Interviewer: How does the starting nanobody sit on its target, the bacterial small ribosomal subunit protein bS6?

Target: MSLYEHVFIARQDLSNAQAEGLIEHFSTVLADNGGKVVDREYWGVKTMAYKINKNRKGHYAFLKSDAPSAAVQEMERLMRLHDDVMRVLTIKVDKHAEGPSIQMQKRDERERGDRGDRSDRGDRGDRGGFRR

Starting design: QVQLQESGGGLVQPGGSLRLSCAASGFTLIDSIMSWVRQAPGEGREWVSSIDLLEEDTWYADSVKGRFTIARDNVKNTLYLLMDSLKSDDTAVYYCAKSRYFSPSGDYAYWGQGTQVTVSS

Predicted starting complex, target first:
Amino acid sequence: MSLYEHVFIARQDLSNAQAEGLIEHFSTVLADNGGKVVDREYWGVKTMAYKINKNRKGHYAFLKSDAPSAAVQEMERLMRLHDDVMRVLTIKVDKHAEGPSIQMQKRDERERGDRGDRSDRGDRGDRGGFRR
Amino acid sequence: QVQLQESGGGLVQPGGSLRLSCAASGFTLIDSIMSWVRQAPGEGREWVSSIDLLEEDTWYADSVKGRFTIARDNVKNTLYLLMDSLKSDDTAVYYCAKSRYFSPSGDYAYWGQGTQVTVSS
């Protein structure tokens, strides 16, 4: 059992609900193989740094897991075969950070960006900044 | 083997500009959150800027917003920090760092050797 973080990108023409459904689906795959998704975030539709199959955007999903390496390998295999999944990344980590990521703050700003809403409290998540 | 090599530092007058580079090998920059972190003499490390994985979202410390720009060249696998309107407070060793996590957290797996930036008249 080790700790992992995963990012996958789903094709842009899915609905938000369909993309969140993929998160649930792969959480179940990991569980069926002896792992556990301990936290998840849907980061929304984001512009990719490069095109994949003529897509410039995709649905970004983030998973934190506690799993045997074999369970992660099976989940990744199924992700790479899935018609709606364009990119999969996994890293092994030594701990899972508490609270929502800064990427959730960016998503909340985007969802409110049509009027510039200032009610966002998403800055409580860790940032890539060096903190003492 | 992961390696990060910073360059482009030097002595510059206040108000001047520098471009720092960080050549990466042993991994693909776009697959990681990459950061610039600086350390002034006698002080702790200070986060400067980060760029998100697989996309072009960026973050900046308040002290450098509007003056510094983080950028990535995926063909050359090189990270940049474009520094404008430099102040004496920007004097530090600047490090390129690969995040330990896919979320920015101030915890880094790999560091470069650093490049010295000195802003003085």

Designer: Every structure and binding outcome here is computed, not measured. Numbering runs sequentially along each chain. The binder's CDR3 rests F102 against the target's strands, with Y101 alongside. CDR1 pairs D31 with target R87, while an acidic CDR2 meets target K46 and reaches the helix around Q103.

Interviewer: A quick check on S to H at position 103 with S to K at position 105: gain, loss or wash?

Designer: A predicted loss, so the start remains the running best. Both CDR3 serines only graze the target, S103 near target E5 and I102. Larger side chains may not fit, but the variant has no reliable placement to confirm that.

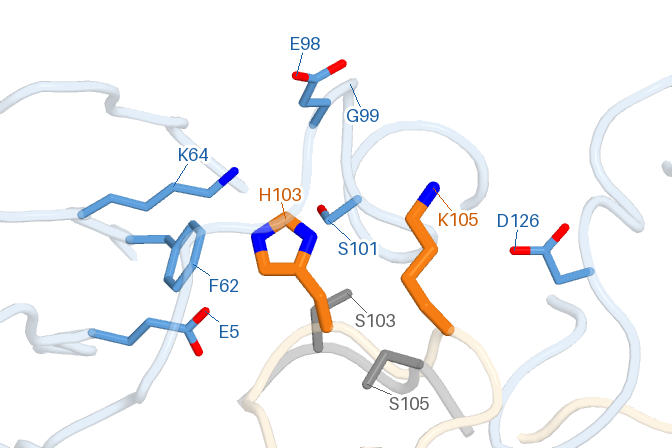
S to H at position 103 and S to K at position 105 near target E5, F62 and S101, with old side chains gray, new ones orange and target residues blue. These views use one predicted model apiece and draw its polar contacts as dashes; only those that persist from model to model count as bonds in the text.

Interviewer: Should I order F to E at position 102 with Y to H at position 108? Does it bind better or worse?

Designer: Far worse, by prediction. Binder F102 lies against target V7, L89 and I91, whereas Y108 hardly makes contact. Putting a charge on that hydrophobic patch is the likelier problem, though the mutations aren't separated.

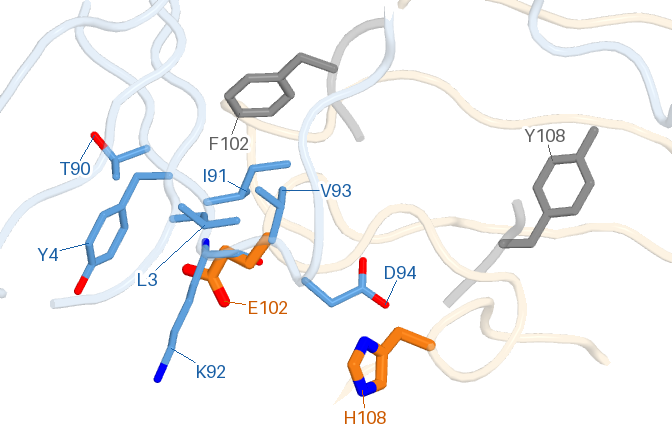
F to E at position 102 and Y to H at position 108, overlaid on the earlier pose near target T90, I91 and V93.

Interviewer: How do D to R at position 31 and Y to G at position 101 affect recognition?

Designer: Predicted recognition suffers badly, and no dependable pose emerges. Binder D31 forms a salt bridge with target R87, which arginine could repel. Glycine removes the ring lying against target E5, V93 and K95. Either could be costly.

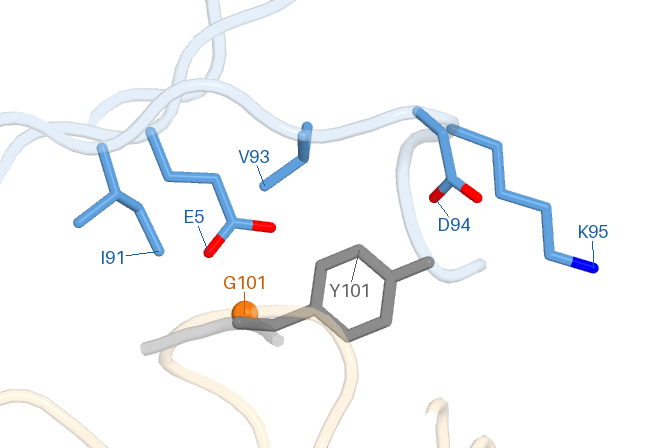
Y to G at position 101 near target E5, V93, D94 and K95.

Interviewer: L to I at position 54, E to L at position 55 and P to Y at position 104: gain, loss or wash?

Designer: A large modelled loss. Binder L54 nestles against target Y50, Y60 and L89, E55 pairs with target K46, and P104 touches target I102. Branching, charge and bulk change together, and without a trustworthy pose I can't assign blame.

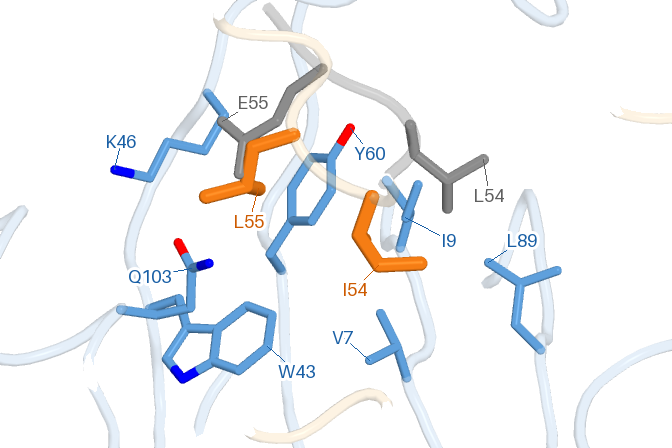
L to I at position 54 and E to L at position 55 near target K46, Y60 and L89.

Interviewer: Would D to Y at position 31, L to S at position 54 and P to D at position 104 bind better or worse?

Designer: Better; predicted binding improves, making this the running best. Binder Y31 hydrogen-bonds to target R87 and still touches L89. The smaller S54 sits against target K46 and Y60, while D104 has no lasting partner. Binder E55 trades its salt bridge for a backbone hydrogen bond with target T47. Serine may let CDR2 settle differently, but no single mutation can take the credit.

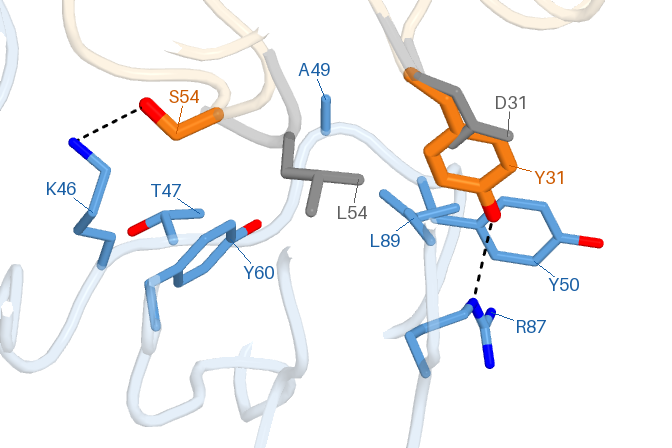
L to S at position 54 and D to Y at position 31 near target K46, Y60 and R87, with the old binder overlaid on the new pose.

Interviewer: What does D to E at position 52 do to recognition?

Designer: It suffers sharply in the prediction. Binder D52 now forms a salt bridge with target K46 and touches Q103. Glutamate keeps the charge but yields no clear pose, suggesting its extra length fits poorly.

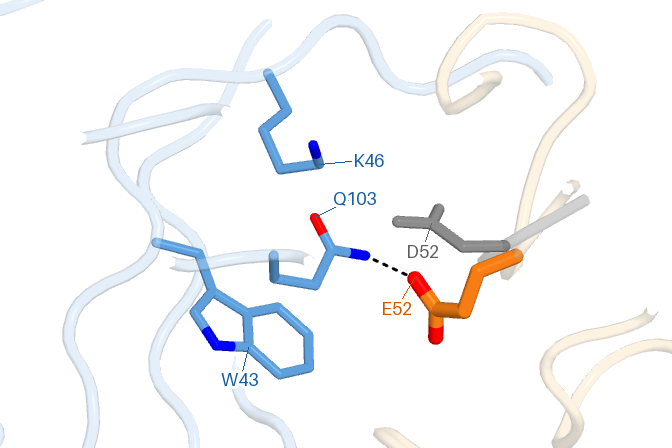
D to E at position 52 near target W43, K46 and Q103.

Interviewer: Gain, loss or wash for L to E at position 53 with W to R at position 59?

Designer: A heavy predicted loss. In CDR2, L53 touches target W43, and W59 covers target I102, K106 and F130. Charged replacements probably suit those surfaces poorly, and arginine might also repel target K106.

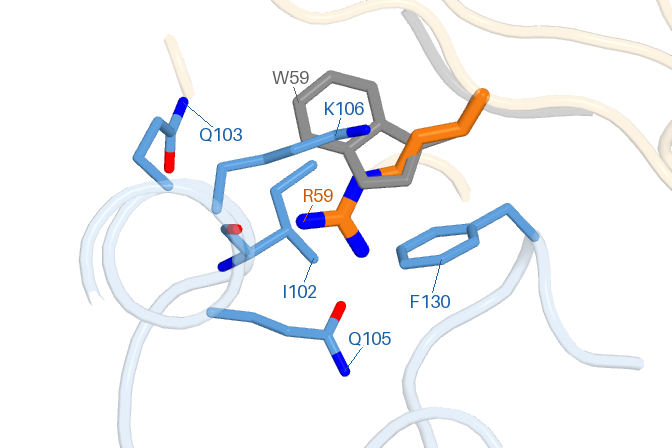
W to R at position 59, overlaid on the earlier pose near target I102, K106 and F130.

Interviewer: I'm considering Y to I at position 31. Better or worse than the running best?

Designer: Worse; expected binding drops. Isoleucine cannot keep tyrosine's hydrogen bond to target R87 and touches target V7 and Y60 instead. The binder shifts, and its I30, I33 and W47 lose contacts, so the cost may be spread out.

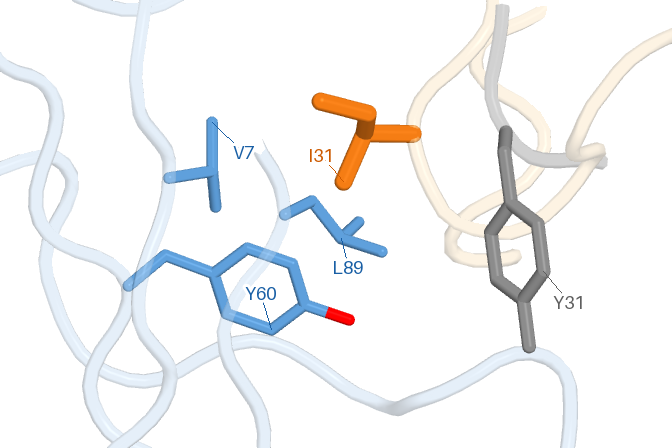
Y to I at position 31 near target V7, Y60 and L89, with the old binder overlaid on the new pose.

Interviewer: And how does recognition respond to Y to K at position 31?

Designer: It is predicted to suffer greatly, with no convincing placement. Lysine removes the ring against target L89 and brings a positive charge near target R87. Repulsion would fit the earlier arginine trial too.

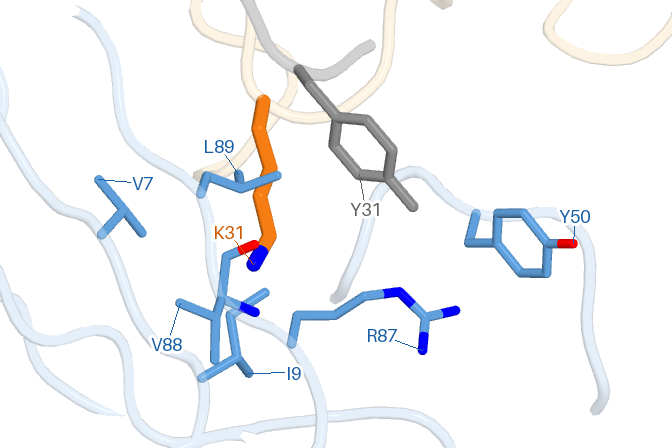
Y to K at position 31, overlaid on the earlier pose near target Y50, R87 and L89.

Interviewer: A quick check on F to H at position 102 with D to Q at position 104: gain, loss or wash?

Designer: A large computed loss. Binder D104 has no stable contact to lose, so suspicion falls on F102, without proof. Histidine keeps a ring, but a smaller, more polar one that may suit target V7, L89 and I91 poorly.

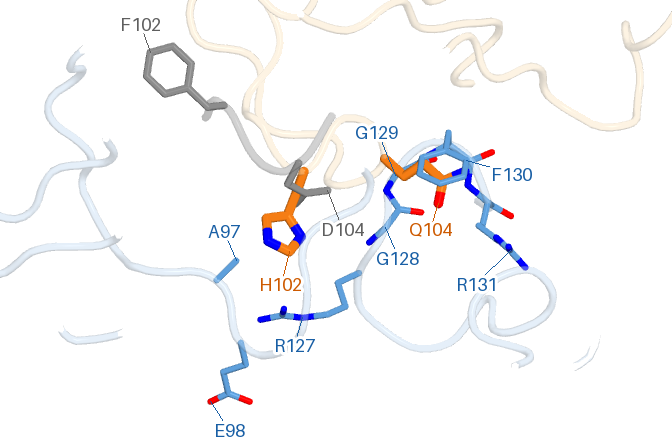
F to H at position 102 and D to Q at position 104, overlaid on the earlier pose near target A97, E98 and F130.

Interviewer: Suppose I order D to E at position 52 with E to G at position 55. Better or worse?

Designer: Worse; modelled binding drops. Binder E52 keeps the salt bridge to target K46 but loses Q103, and G55 gives up target T47 and A49. The drop is milder than with E52 alone, perhaps because a flexible glycine helps accommodate it.

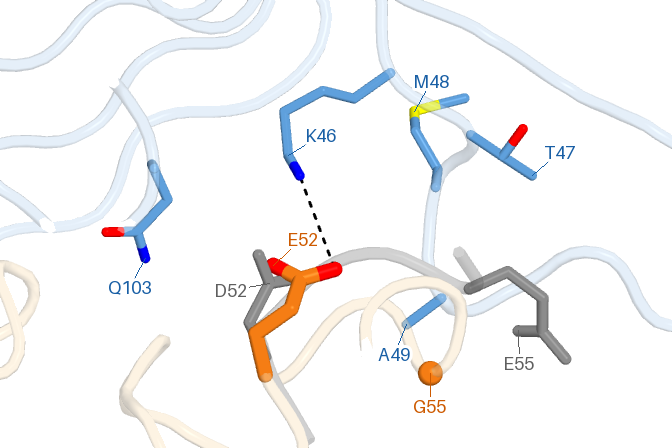
E to G at position 55 and D to E at position 52 near target K46, T47, A49 and Q103.

Interviewer: Could you explain the effect of Y to F at position 31 on recognition?

Designer: Predicted recognition improves, and this becomes the running best. Removing the hydroxyl costs the hydrogen bond to target R87, but the ring now meets target Y50 as well as L89. Binder W59 also gains target Q103, while binder L53 leaves target W43. Packing here seems to outweigh that bond.

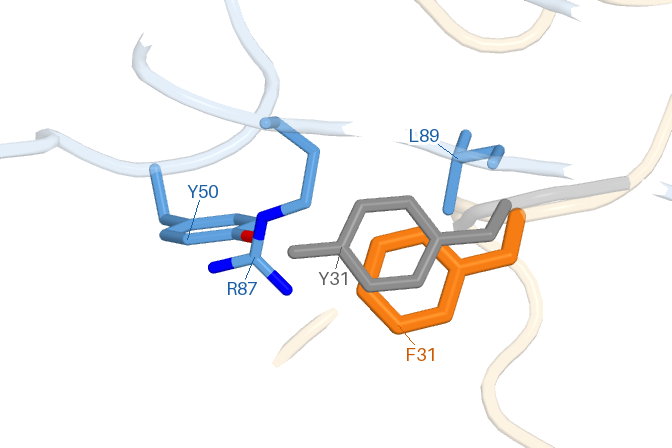
Y to F at position 31 near target Y50, R87 and L89.

Interviewer: S to R at position 54 with Y to T at position 101: gain, loss or wash?

Designer: A steep predicted loss, leaving the pose uncertain. Arginine brings bulk and positive charge beside target K46. Threonine probably cannot replace tyrosine's packing on target V93 and K95 or its hydrogen bond to D94. Both may contribute.

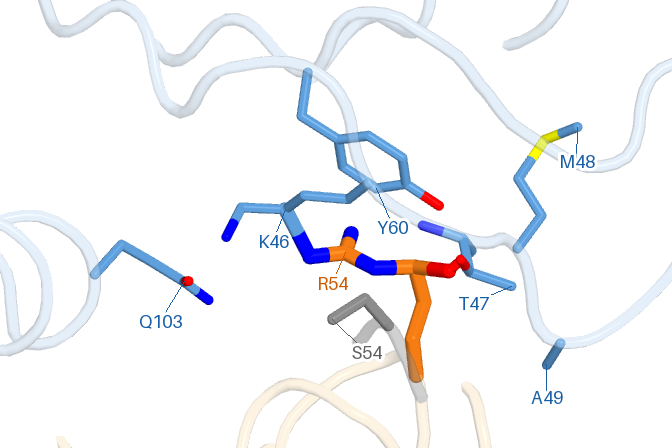
S to R at position 54 near target K46, T47 and Y60.

Interviewer: Does F to D at position 31 with D to L at position 104 bind better or worse?

Designer: Better, by prediction, so both enter the running best. Binder L104 packs against target A97, where aspartate only skimmed the target's tail. The pose moves, and binder Y101 gains a hydrogen bond to the backbone of target K95. Binder D31 keeps target L89 but loses Y50. Leucine may drive the gain, though this trial doesn't isolate it.

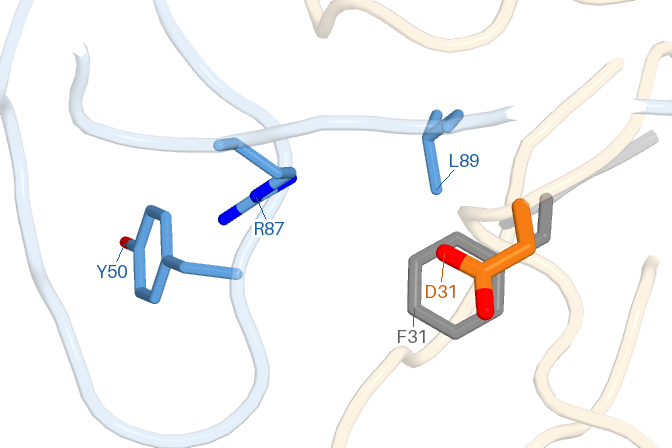
F to D at position 31 near target Y50, R87 and L89.

Interviewer: What happens to recognition with E to T at position 55?

Designer: Modelled recognition suffers severely. Binder E55 lies along target T47, M48 and A49, bonding backbone to backbone with T47. Threonine is shorter and branches near the backbone, which might upset that arrangement, but there is no reliable pose to inspect.

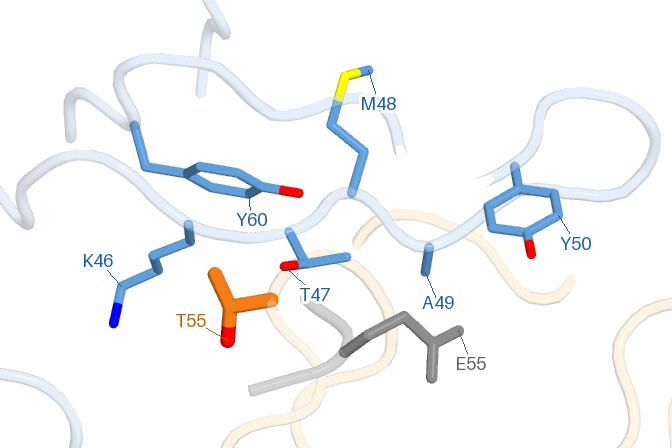
E to T at position 55, overlaid on the earlier pose near target T47, M48 and A49.

Interviewer: L to W at position 53, S to I at position 54 and F to L at position 102: gain, loss or wash?

Designer: A major predicted loss. Binder L53 only brushes the target and S54 sits against target K46 and Y60, so enlarging both could crowd CDR2. Leucine also removes the flat ring lying on the target's strands. The effects can't be untangled.

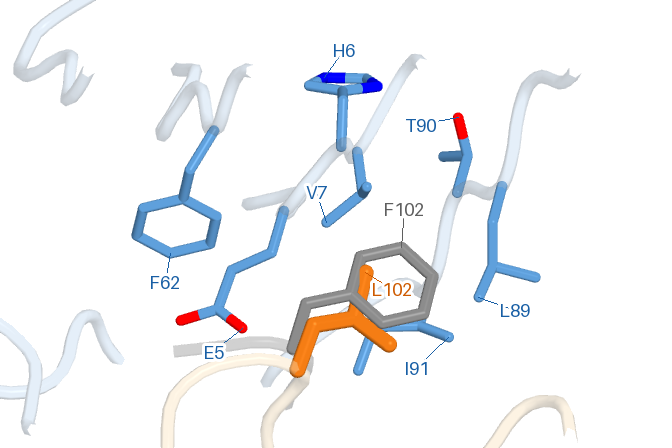
F to L at position 102 near target E5, V7, L89 and I91.

Interviewer: I'm weighing D to G at position 31, I to V at position 33 and D to S at position 52. Better or worse?

Designer: Far worse for expected binding. Binder G31 nearly loses target L89, V33 stays marginal, and S52 keeps the hydrogen bond to target Q103 without the packing. The binder moves, and its Y101 loses the bond to target K95. Other contacts form, so these changes don't fully explain so large a drop.

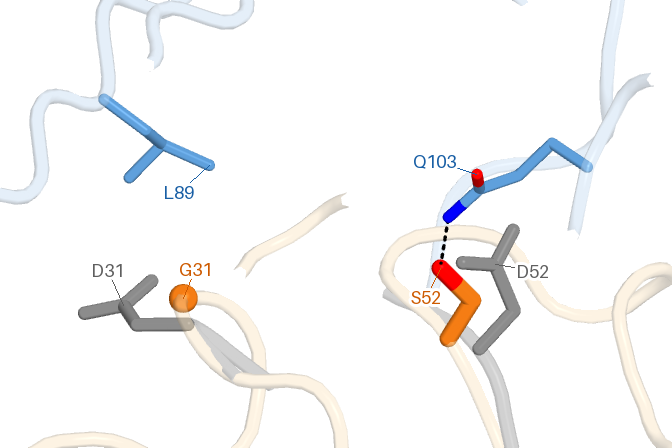
D to S at position 52 and D to G at position 31 near target L89 and Q103.

Interviewer: How does S to V at position 54 affect recognition?

Designer: Predicted recognition falls sharply. Valine still touches target K46 and Y60, but the pose shifts. Binder E55 loses its backbone bond and packing with target T47, and binder E56 loses target K46. A branched side chain here seems to displace its neighbours.

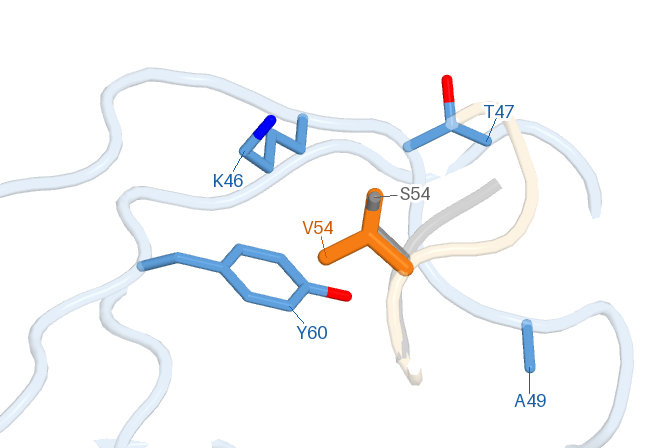
S to V at position 54 near target K46, T47, A49 and Y60.

Interviewer: Which design is best overall?

Designer: The running best, which is predicted to bind far better than the start. With position 31 back to aspartate, it differs only by L to S at position 54 and P to L at position 104.

Its sequence: QVQLQESGGGLVQPGGSLRLSCAASGFTLIDSIMSWVRQAPGEGREWVSSIDLSEEDTWYADSVKGRFTIARDNVKNTLYLLMDSLKSDDTAVYYCAKSRYFSLSGDYAYWGQGTQVTVSS

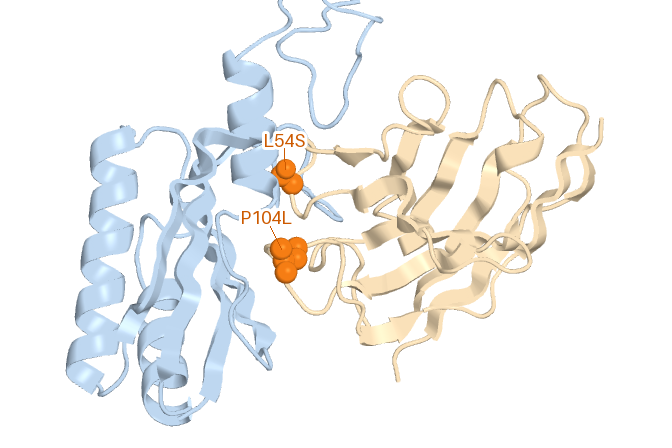
The whole final complex, target pale blue and binder pale orange, with side chains that differ from the start as orange spheres.

Interviewer: So what does this target want from a binder?

Designer: In CDR3, the predictions favor F102 on the target's hydrophobic strand surface, Y101 against target V93 and L104 against target A97, although these were only changed alongside other mutations.

In CDR2, they favor a short aspartate at 52 by target Q103, a small serine at 54, and E55 aligned with the backbone of target T47. Binder D57 pairs with target K46, and W59 covers the target's helix. Position 31 in CDR1 accepts aspartate or an aromatic ring against target L89, with phenylalanine ahead of tyrosine.

They disfavor positive charge at 31, a longer acid at 52, branching near the backbone at 54 or 55, and variants that give up the aromatic side chains at 59, 101 or 102.